Client: The target is a DUF736 family protein.
Target sequence: MSQIGSFTLSNDGTYTGTIKTLAIDAKARLVPSDPAATSDKAPDLRVIVSGVEIGAAWRRTSKEDRTYHSAKLDDPSFSAPIYANLFEGDDGKYALIWSR
Starting nanobody, numbered sequentially along the chain: QVQLVESGGGSVQAGGSLRLSCAASGSTLSDGIVGWFRQAPGKEREGVAALISSVNFRYYADSVKGRFTVSLDNAKNTVYLQMNSLKPEDTALYYCAAAWSFKGGPLDEEEYSYWGQGTQVTVSA

Structure prediction before any mutation:
């Protein structure tokens, strides 16, 4: 398991931070989706890197009614999509954690 | 094969402290996720705390935040749950669980492949 990102949450619901792997080292934002364009399958967050949308995230609810986000990163430069979860840590910051 | 053995349970008065241990064999805990779960009589098992020590990630149920701390001793391949300011509501059978691959939330018990037998904690008023 690897942490591939670190984020802080702003009052407007935007997560601001970085994504870092061997192939990616960039500032990133997880931005709430437009509430006017909702559907059951629409993502809750859009992943923005250098002004380009490279992914999305969906809110998930644990058995104890705790929320986290399941993220998918998919860009033409990737050989395959990257899947990771965004979790709130004990310090109030958020970790983007990848697991094979 | 992976085996997990809990210890450190017992009886204590409200406001007291206990430290639970979870010793692992057959795999290295620092490479995975370790969770603590508990089941009170007549209730469903619930997640308490989780640790991914390789990235210093810790997650706690709201009911235990600020009172419980999870940690790992790599040399002993042992995870601890330090329980402070104990309440009667913390009375339960406590389980250690581990996984080396997961896709769900850190307290989702279905994500955990290996489980200990449990250790009893009883908190008197």
């Amino acid at each position: 398991m690897s942490q591939i990102g670190s984020f802080t949450l702003s009052n407007d619901g935007t997560y601001t931070g970085t994504i870092k792997t061997l192939a990616i080292d960039a500032k990133a934002r997880l931005v709430p989706s437009d509430p006017a364009a909702t559907s059951d399958k629409a993502p809750d967050l859009r992943v923005i890197v250098s002004g380009v949308e490279i992914g999305a995230a969906w809110r998930r609810t644990s058995k104890e009614d705790r929320t986290y986000h399941s993220a998918k990163l998919d860009d033409p430069s990737f050989s395959a999509p990257i899947y990771a979860n965004l979790f709130e840590g004990d310090d109030g910051k958020y970790a983007l954690i990848w697991s094979r | 094969q992976v085996q997990l053995v809990e210890s450190g349970g017992g009886s204590v008065q409200a406001g007291g402290s206990l430290r639970l241990s979870c010793a692992a064999s057959g795999s290295t805990l620092s490479d995975g996720i370790v969770g603590w779960f508990r089941q009170a009589p007549g209730k469903e098992r619930e997640g308490v705390a989780a640790l991914i020590s390789s990235v210093n990630f810790r997650y706690y149920a709201d009911s235990v935040k600020g009172r419980f701390t999870v940690s790992l001793d790599n040399a002993k391949n042992t995870v601890y749950l330090q329980m402070n300011s104990l309440k009667p509501e913390d009375t339960a059978l406590y389980y250690c669980a581990a996984a080396w691959s997961f896709k769900g939330g850190p307290l989702d018990e279905e994500e955990y492949s290996y489980w200990g037998q449990g250790t009893q904690v009883t908190v008197s008023a």
Both the structures and the binding outcomes discussed here are computed from predicted interfaces, not measured, so whether any design really binds is unknown.

Client: Round one is Ile33→Tyr. Ile33 is in CDR1 and packs against the target's Met1. What happens?

Consultant: The replacement is expected to reduce affinity. Ile33 gives Met1 a compact, greasy partner, while the tyrosine variant has no reliably modelled placement. Tyrosine's extra size and its polar hydroxyl probably suit this spot less well. The starting design remains the parent.

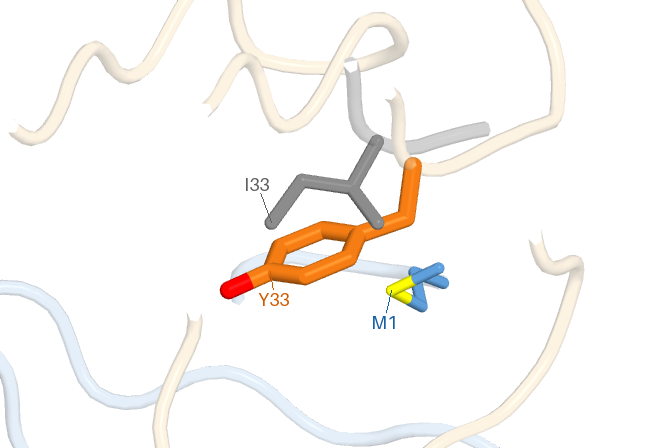
Ile33→Tyr in CDR1, with the target's Met1. In every panel, a dashed line is a polar contact in that particular model; the text goes by what most predictions agree on, which may be fewer bonds.

Client: Next come two replacements together, Tyr59→His in CDR2 and Phe102→Asn in CDR3. What do those residues do in the parent?

Consultant: Affinity is expected to fall with this pair. Tyr59 hydrogen-bonds to the target's Arg66 and packs on Arg66 and Glu88. Phe102 packs on Met1 and Phe87, and its backbone hydrogen-bonds to Ser99. Neither new residue is placed with confidence. Asparagine is small and polar, so it likely makes a poor substitute for an aromatic ring against Met1 and Phe87, but the two effects can't be separated. The parent stays.

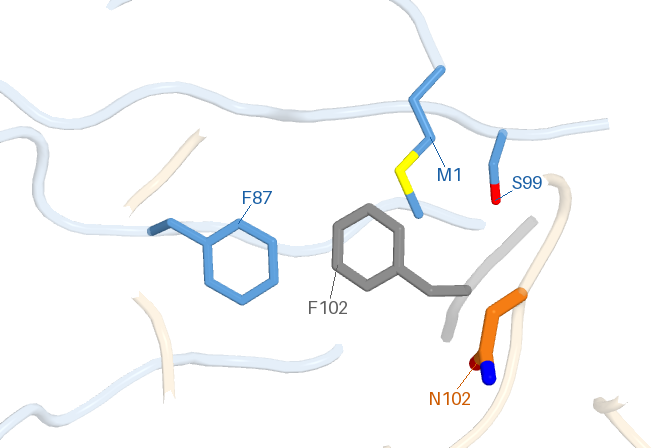
Phe102→Asn in CDR3, with the target's Met1, Phe87 and Ser99.

Client: The third round pairs Gly104→Ile with Glu109→Pro, both in CDR3.

Consultant: This double replacement, too, is expected to reduce affinity. Gly104 offers no side chain, only a backbone hydrogen bond to the target's Asn85, and Glu109 forms a salt bridge with Lys63. Proline has no charge to offer Lys63, and isoleucine adds bulk where there was none; either could contribute. With no dependable pose for the variant, the shares stay unknown, and the parent is unchanged.

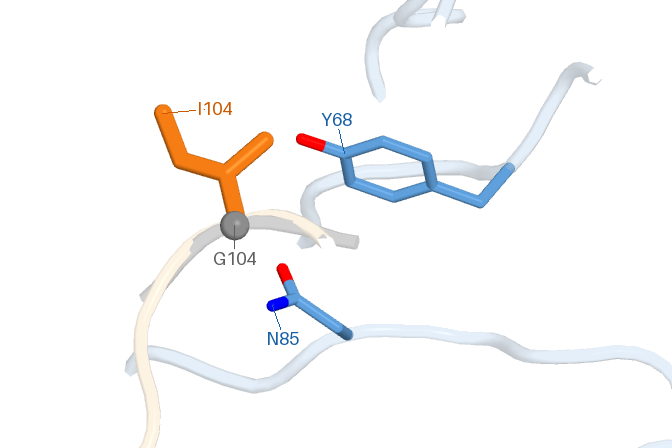
Gly104→Ile laid onto the earlier design's pose, with the target's Tyr68 and Asn85.

Client: Round four changes two residues at the edge of the contact: Ser54→Gly in CDR2, near the target's Met1, and Leu107→Ile in CDR3, near Glu64.

Consultant: The prediction is reduced affinity, and the contacts don't explain it. Both original residues only graze the target, both replacements are modest, and the new pose is too uncertain to read. The parent carries on as before.

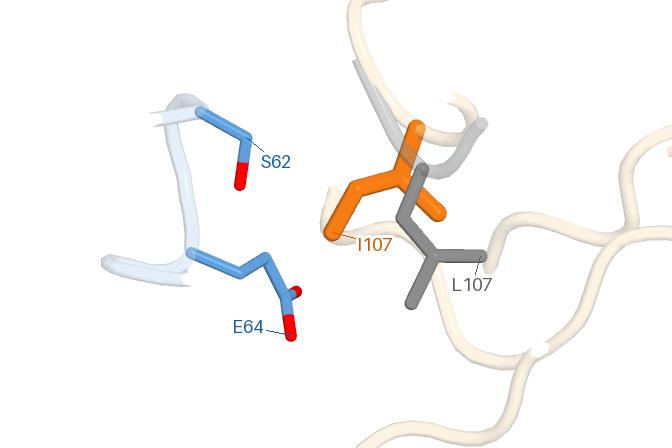
Leu107→Ile in CDR3, with the target's Ser62 and Glu64.

Client: Gly105→Leu is the fifth. Gly105 is in CDR3, and its backbone hydrogen-bonds to the target's Tyr68.

Consultant: Leucine here is expected to reduce affinity. The glycine lets the backbone approach Tyr68 with no side chain in between. A large leucine side chain probably crowds that approach, although the variant's own contacts can't be modelled with confidence. The parent keeps Gly105.

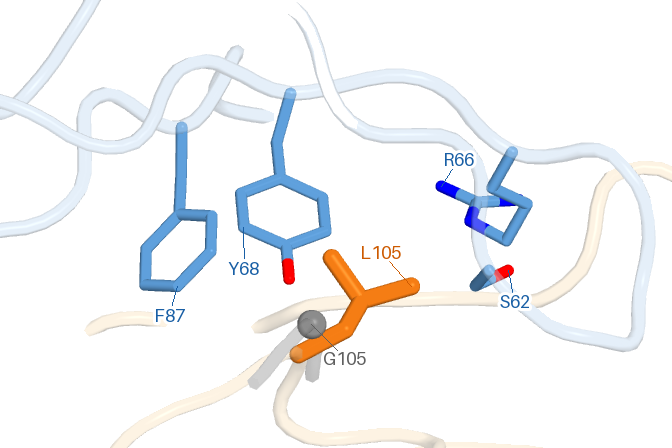
Gly105→Leu in CDR3, with the target's Ser62, Arg66, Tyr68 and Phe87.

Client: Round six combines Arg58→Lys in CDR2 with Lys103→Asp in CDR3.

Consultant: Together they are expected to reduce affinity. Arg58 makes only slight contact with the target's Gly89 and Asp90. Lys103 does more: its backbone hydrogen-bonds to Asn85, and its side chain hydrogen-bonds to the backbone of Arg100. Aspartate is shorter and may not reach that second partner, but no trustworthy pose confirms this, and the lysine at 58 could matter as well. The parent holds.

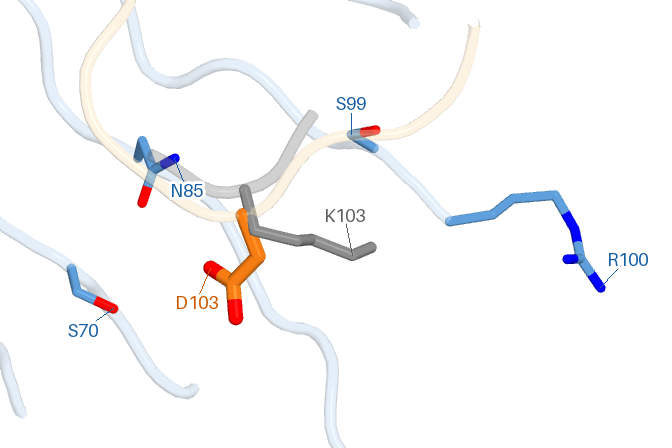
Lys103→Asp in CDR3, with the target's Ser70, Asn85, Ser99 and Arg100.

Client: Next, Ala99→Gly and Gly104→His, again both in CDR3. Ala99 lies lightly against the target's Met1.

Consultant: Affinity is expected to drop. Ala99 has little contact to lose, whereas Gly104 supplies the backbone hydrogen bond to Asn85, which a bulky histidine may disturb. The variant's placement is unclear, and this pair alone can't assign the blame. Neither replacement is kept.

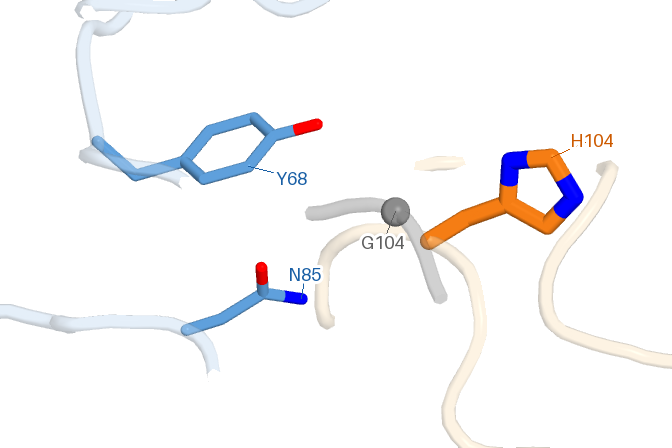
Gly104→His, from the pair with Ala99→Gly, laid onto the earlier design's pose, with the target's Tyr68 and Asn85.

Client: And Gly104→His by itself, with Ala99 left in place?

Consultant: On its own it is still expected to reduce affinity. So histidine at 104 is enough for a predicted loss, whatever Ala99→Gly adds. Size is the likeliest reason, since glycine's contribution is purely through its backbone, though again the new pose is not dependable. The parent retains Gly104.

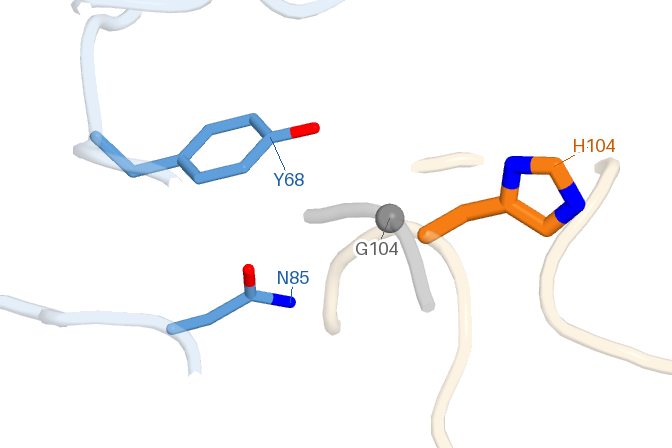
Gly104→His alone, laid onto the earlier design's pose, with the target's Tyr68 and Asn85.

Client: Round nine is Asp108→Tyr. Asp108 sits in CDR3, packed on the target's Ser62.

Consultant: Reduced affinity is expected. Aspartate is small and charged, and it fits beside the small Ser62. Tyrosine is much larger and uncharged, so it may not be accommodated there; the model gives no firm position for it. Asp108 stays in the parent.

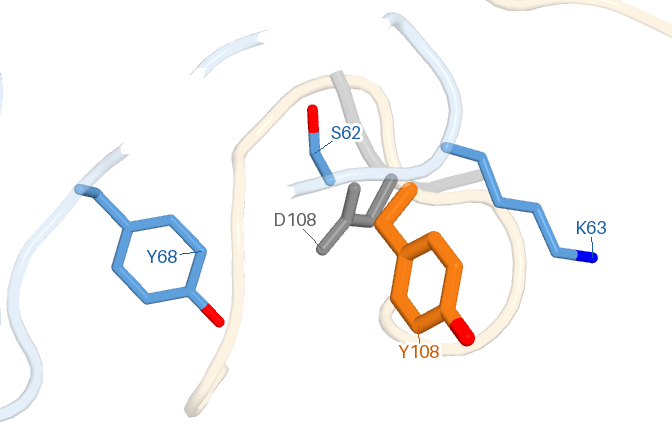
Asp108→Tyr in CDR3, with the target's Ser62, Lys63 and Tyr68.

Client: Round ten makes two CDR3 replacements, Gly105→Ala and Leu107→Glu. How does this pair fare?

Consultant: It is expected to enhance affinity strongly, and it becomes the new parent. Leu107 barely met Glu64. Glu107 hydrogen-bonds to Ser62, packs on Ser62 and Glu64, and forms a salt bridge with Arg66. Ala105 packs on Tyr68, in place of glycine's backbone hydrogen bond. Phe57 and Phe102 also gain packing, while Tyr59 and Asp62 give up their polar contacts with Arg66. A negative charge facing Arg66 is a plausible source of the gain, but this round can't divide the credit.

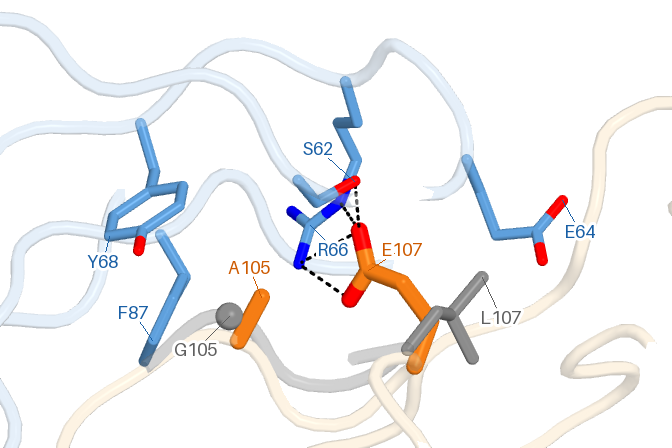
Leu107→Glu and Gly105→Ala in CDR3, with the target's Ser62, Glu64, Arg66, Tyr68 and Phe87.

Client: On that parent, Phe102→Val. Phe102 now packs on the target's Met1, Phe87, Ile97 and Ser99.

Consultant: Valine is expected to reduce affinity. It keeps the packing on Met1 and the backbone hydrogen bond to Ser99, but loses Phe87, Ile97 and the packing on Ser99. The smaller side chain probably covers too little of this greasy patch. Backbone hydrogen bonds from Gly47 and Gly104 disappear too, and a few small gains elsewhere don't make up for it. Phe102 remains.

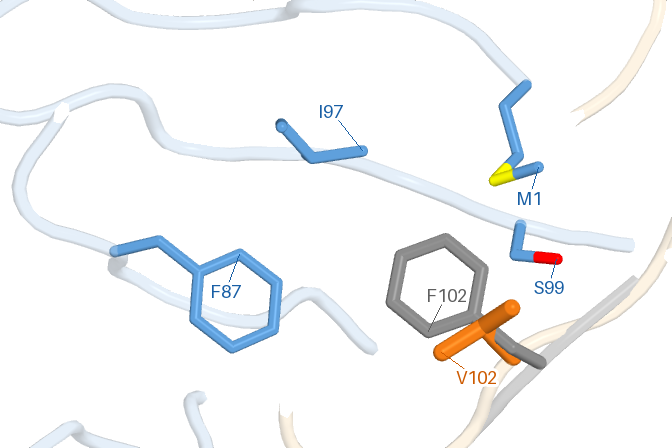
Phe102→Val in CDR3, with the target's Met1, Phe87, Ile97 and Ser99.

Client: Round twelve is Phe57→Tyr in CDR2. The phenylalanine packs on the target's Phe87, Glu88, Gly89, Ala95 and Ile97.

Consultant: This replacement is expected to enhance affinity, and Tyr57 joins Ala105 and Glu107 in the parent. The ring still packs on Phe87, Gly89 and Ile97, and the side chain now hydrogen-bonds to Arg66 and to the backbone of Glu88. Some packing is given up, here and at Ile52 and Tyr60. The likely benefit is added polarity with the aromatic ring retained.

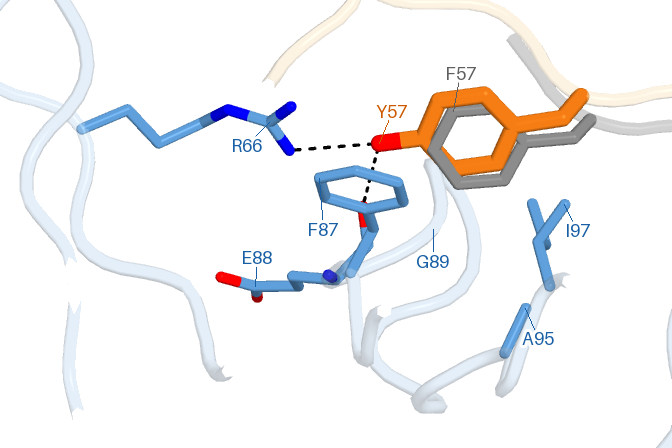
Phe57→Tyr in CDR2, with the target's Arg66, Phe87, Glu88, Gly89, Ala95 and Ile97.

Client: Then Tyr59→Pro in CDR2 together with Phe102→Gly in CDR3.

Consultant: A large reduction in affinity is expected. Tyr59 packs on Arg66, and Phe102 covers Met1, Phe87, Ile97 and Ser99. Proline and glycine both lack an aromatic ring, and glycine has no side chain to fill the greasy patch. The pose is unreliable and the two losses can't be told apart. The parent keeps both aromatics.

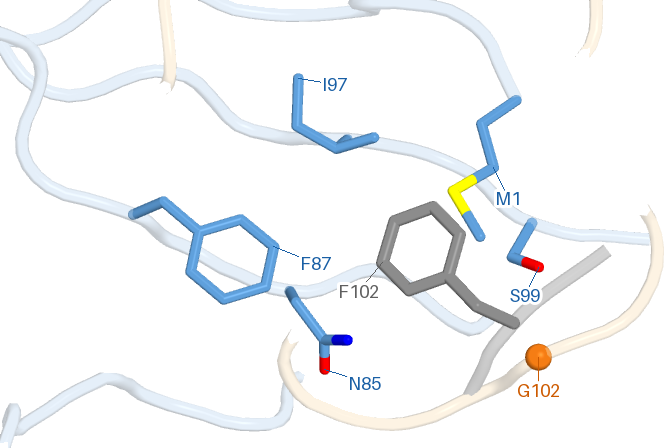
Phe102→Gly in CDR3, with the target's Met1, Asn85, Phe87, Ile97 and Ser99.

Client: Next, two arginines in CDR3: Ser101→Arg, near the target's Met1, Ser99 and Arg100, and Glu110→Arg, near Lys63.

Consultant: Affinity is expected to fall sharply. The original residues touch the target only lightly, so lost contacts explain little. More likely, the new positive charges are repelled by Arg100 and Lys63. That remains an inference, because the variant has no confident placement. Both arginines are dropped.

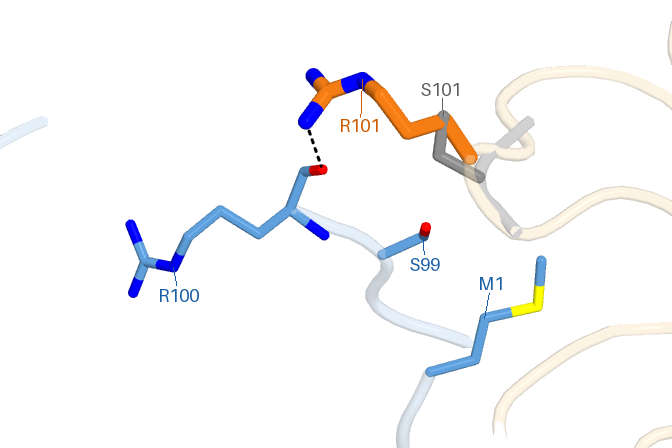
Ser101→Arg in CDR3, with the target's Met1, Ser99 and Arg100.

Client: Round fifteen pairs Tyr57→Phe with Phe102→Glu.

Consultant: The pair is expected to reduce affinity strongly. Phe57 still packs on Phe87, Glu88, Gly89 and Ile97, but the hydrogen bonds to Arg66 and the backbone of Glu88 are gone. Glu102 keeps Met1 and the backbone hydrogen bond to Ser99, yet loses the packing on Phe87, Ile97 and Ser99. A charged side chain likely suits that greasy patch poorly, though the pair shares the loss. The parent stands.

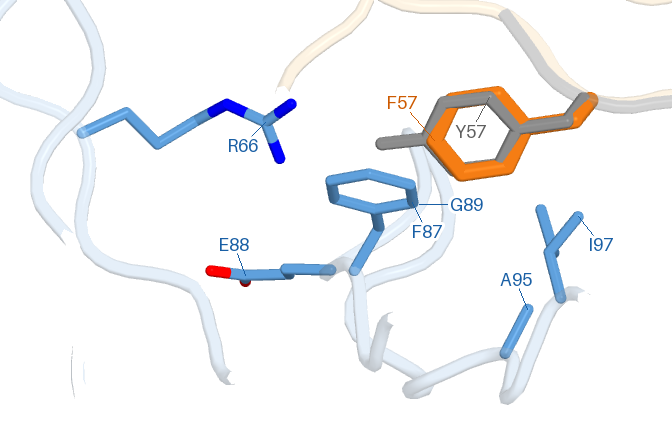
Tyr57→Phe in CDR2, with the target's Arg66, Phe87, Glu88, Gly89, Ala95 and Ile97.

Client: And Glu107→Leu, with Ala105 and Tyr57 left in place?

Consultant: That single replacement is expected to reduce affinity greatly. Glu107 holds the hydrogen bond to Ser62 and the salt bridge to Arg66, and uncharged leucine can make neither through its side chain. The leucine variant has no dependable pose, but the result isolates Glu107 as important in this parent. Ala105 has never been tested alone.

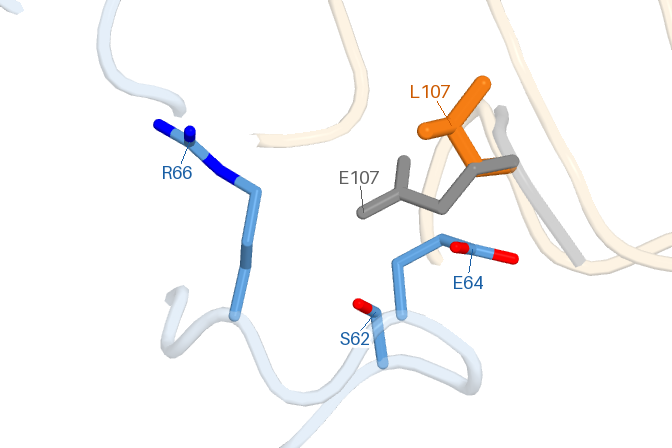
Glu107→Leu in CDR3, with the target's Ser62, Glu64 and Arg66.

Client: Which design is the overall best, then?

Consultant: It is the parent from round twelve, carrying Phe57→Tyr, Gly105→Ala and Leu107→Glu, with a much higher predicted affinity than the starting design.
Best design: QVQLVESGGGSVQAGGSLRLSCAASGSTLSDGIVGWFRQAPGKEREGVAALISSVNYRYYADSVKGRFTVSLDNAKNTVYLQMNSLKPEDTALYYCAAAWSFKGAPEDEEEYSYWGQGTQVTVSA

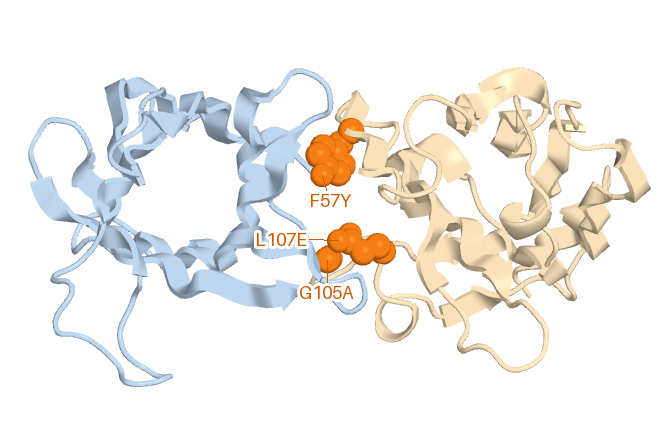
The whole final complex, with the target in pale blue, the binder in pale orange and the side chains that differ from the start as orange spheres.

Client: What does this target want from a binder?

Consultant: The predictions favor a greasy, aromatic centre flanked by well-placed negative charge. At 102, phenylalanine covers Met1, Phe87 and Ile97; valine alone falls short, and asparagine, glycine and glutamate each appear in losing pairs. At 57, tyrosine is favored over phenylalanine because it combines packing with hydrogen bonds. Position 107 favors glutamate, facing Ser62 and Arg66. Ile33 suits Met1 better than tyrosine does, and Asp108 beside Ser62 is favored over tyrosine.

Where the CDR3 backbone meets the target, small residues are favored: glycine at 104, where histidine loses on its own, and glycine or alanine at 105, where leucine loses. Tyr59 and Lys103 look worth keeping, but they were changed only in pairs, so that advice is tentative. So is the warning against adding positive charge near Lys63 and Arg100.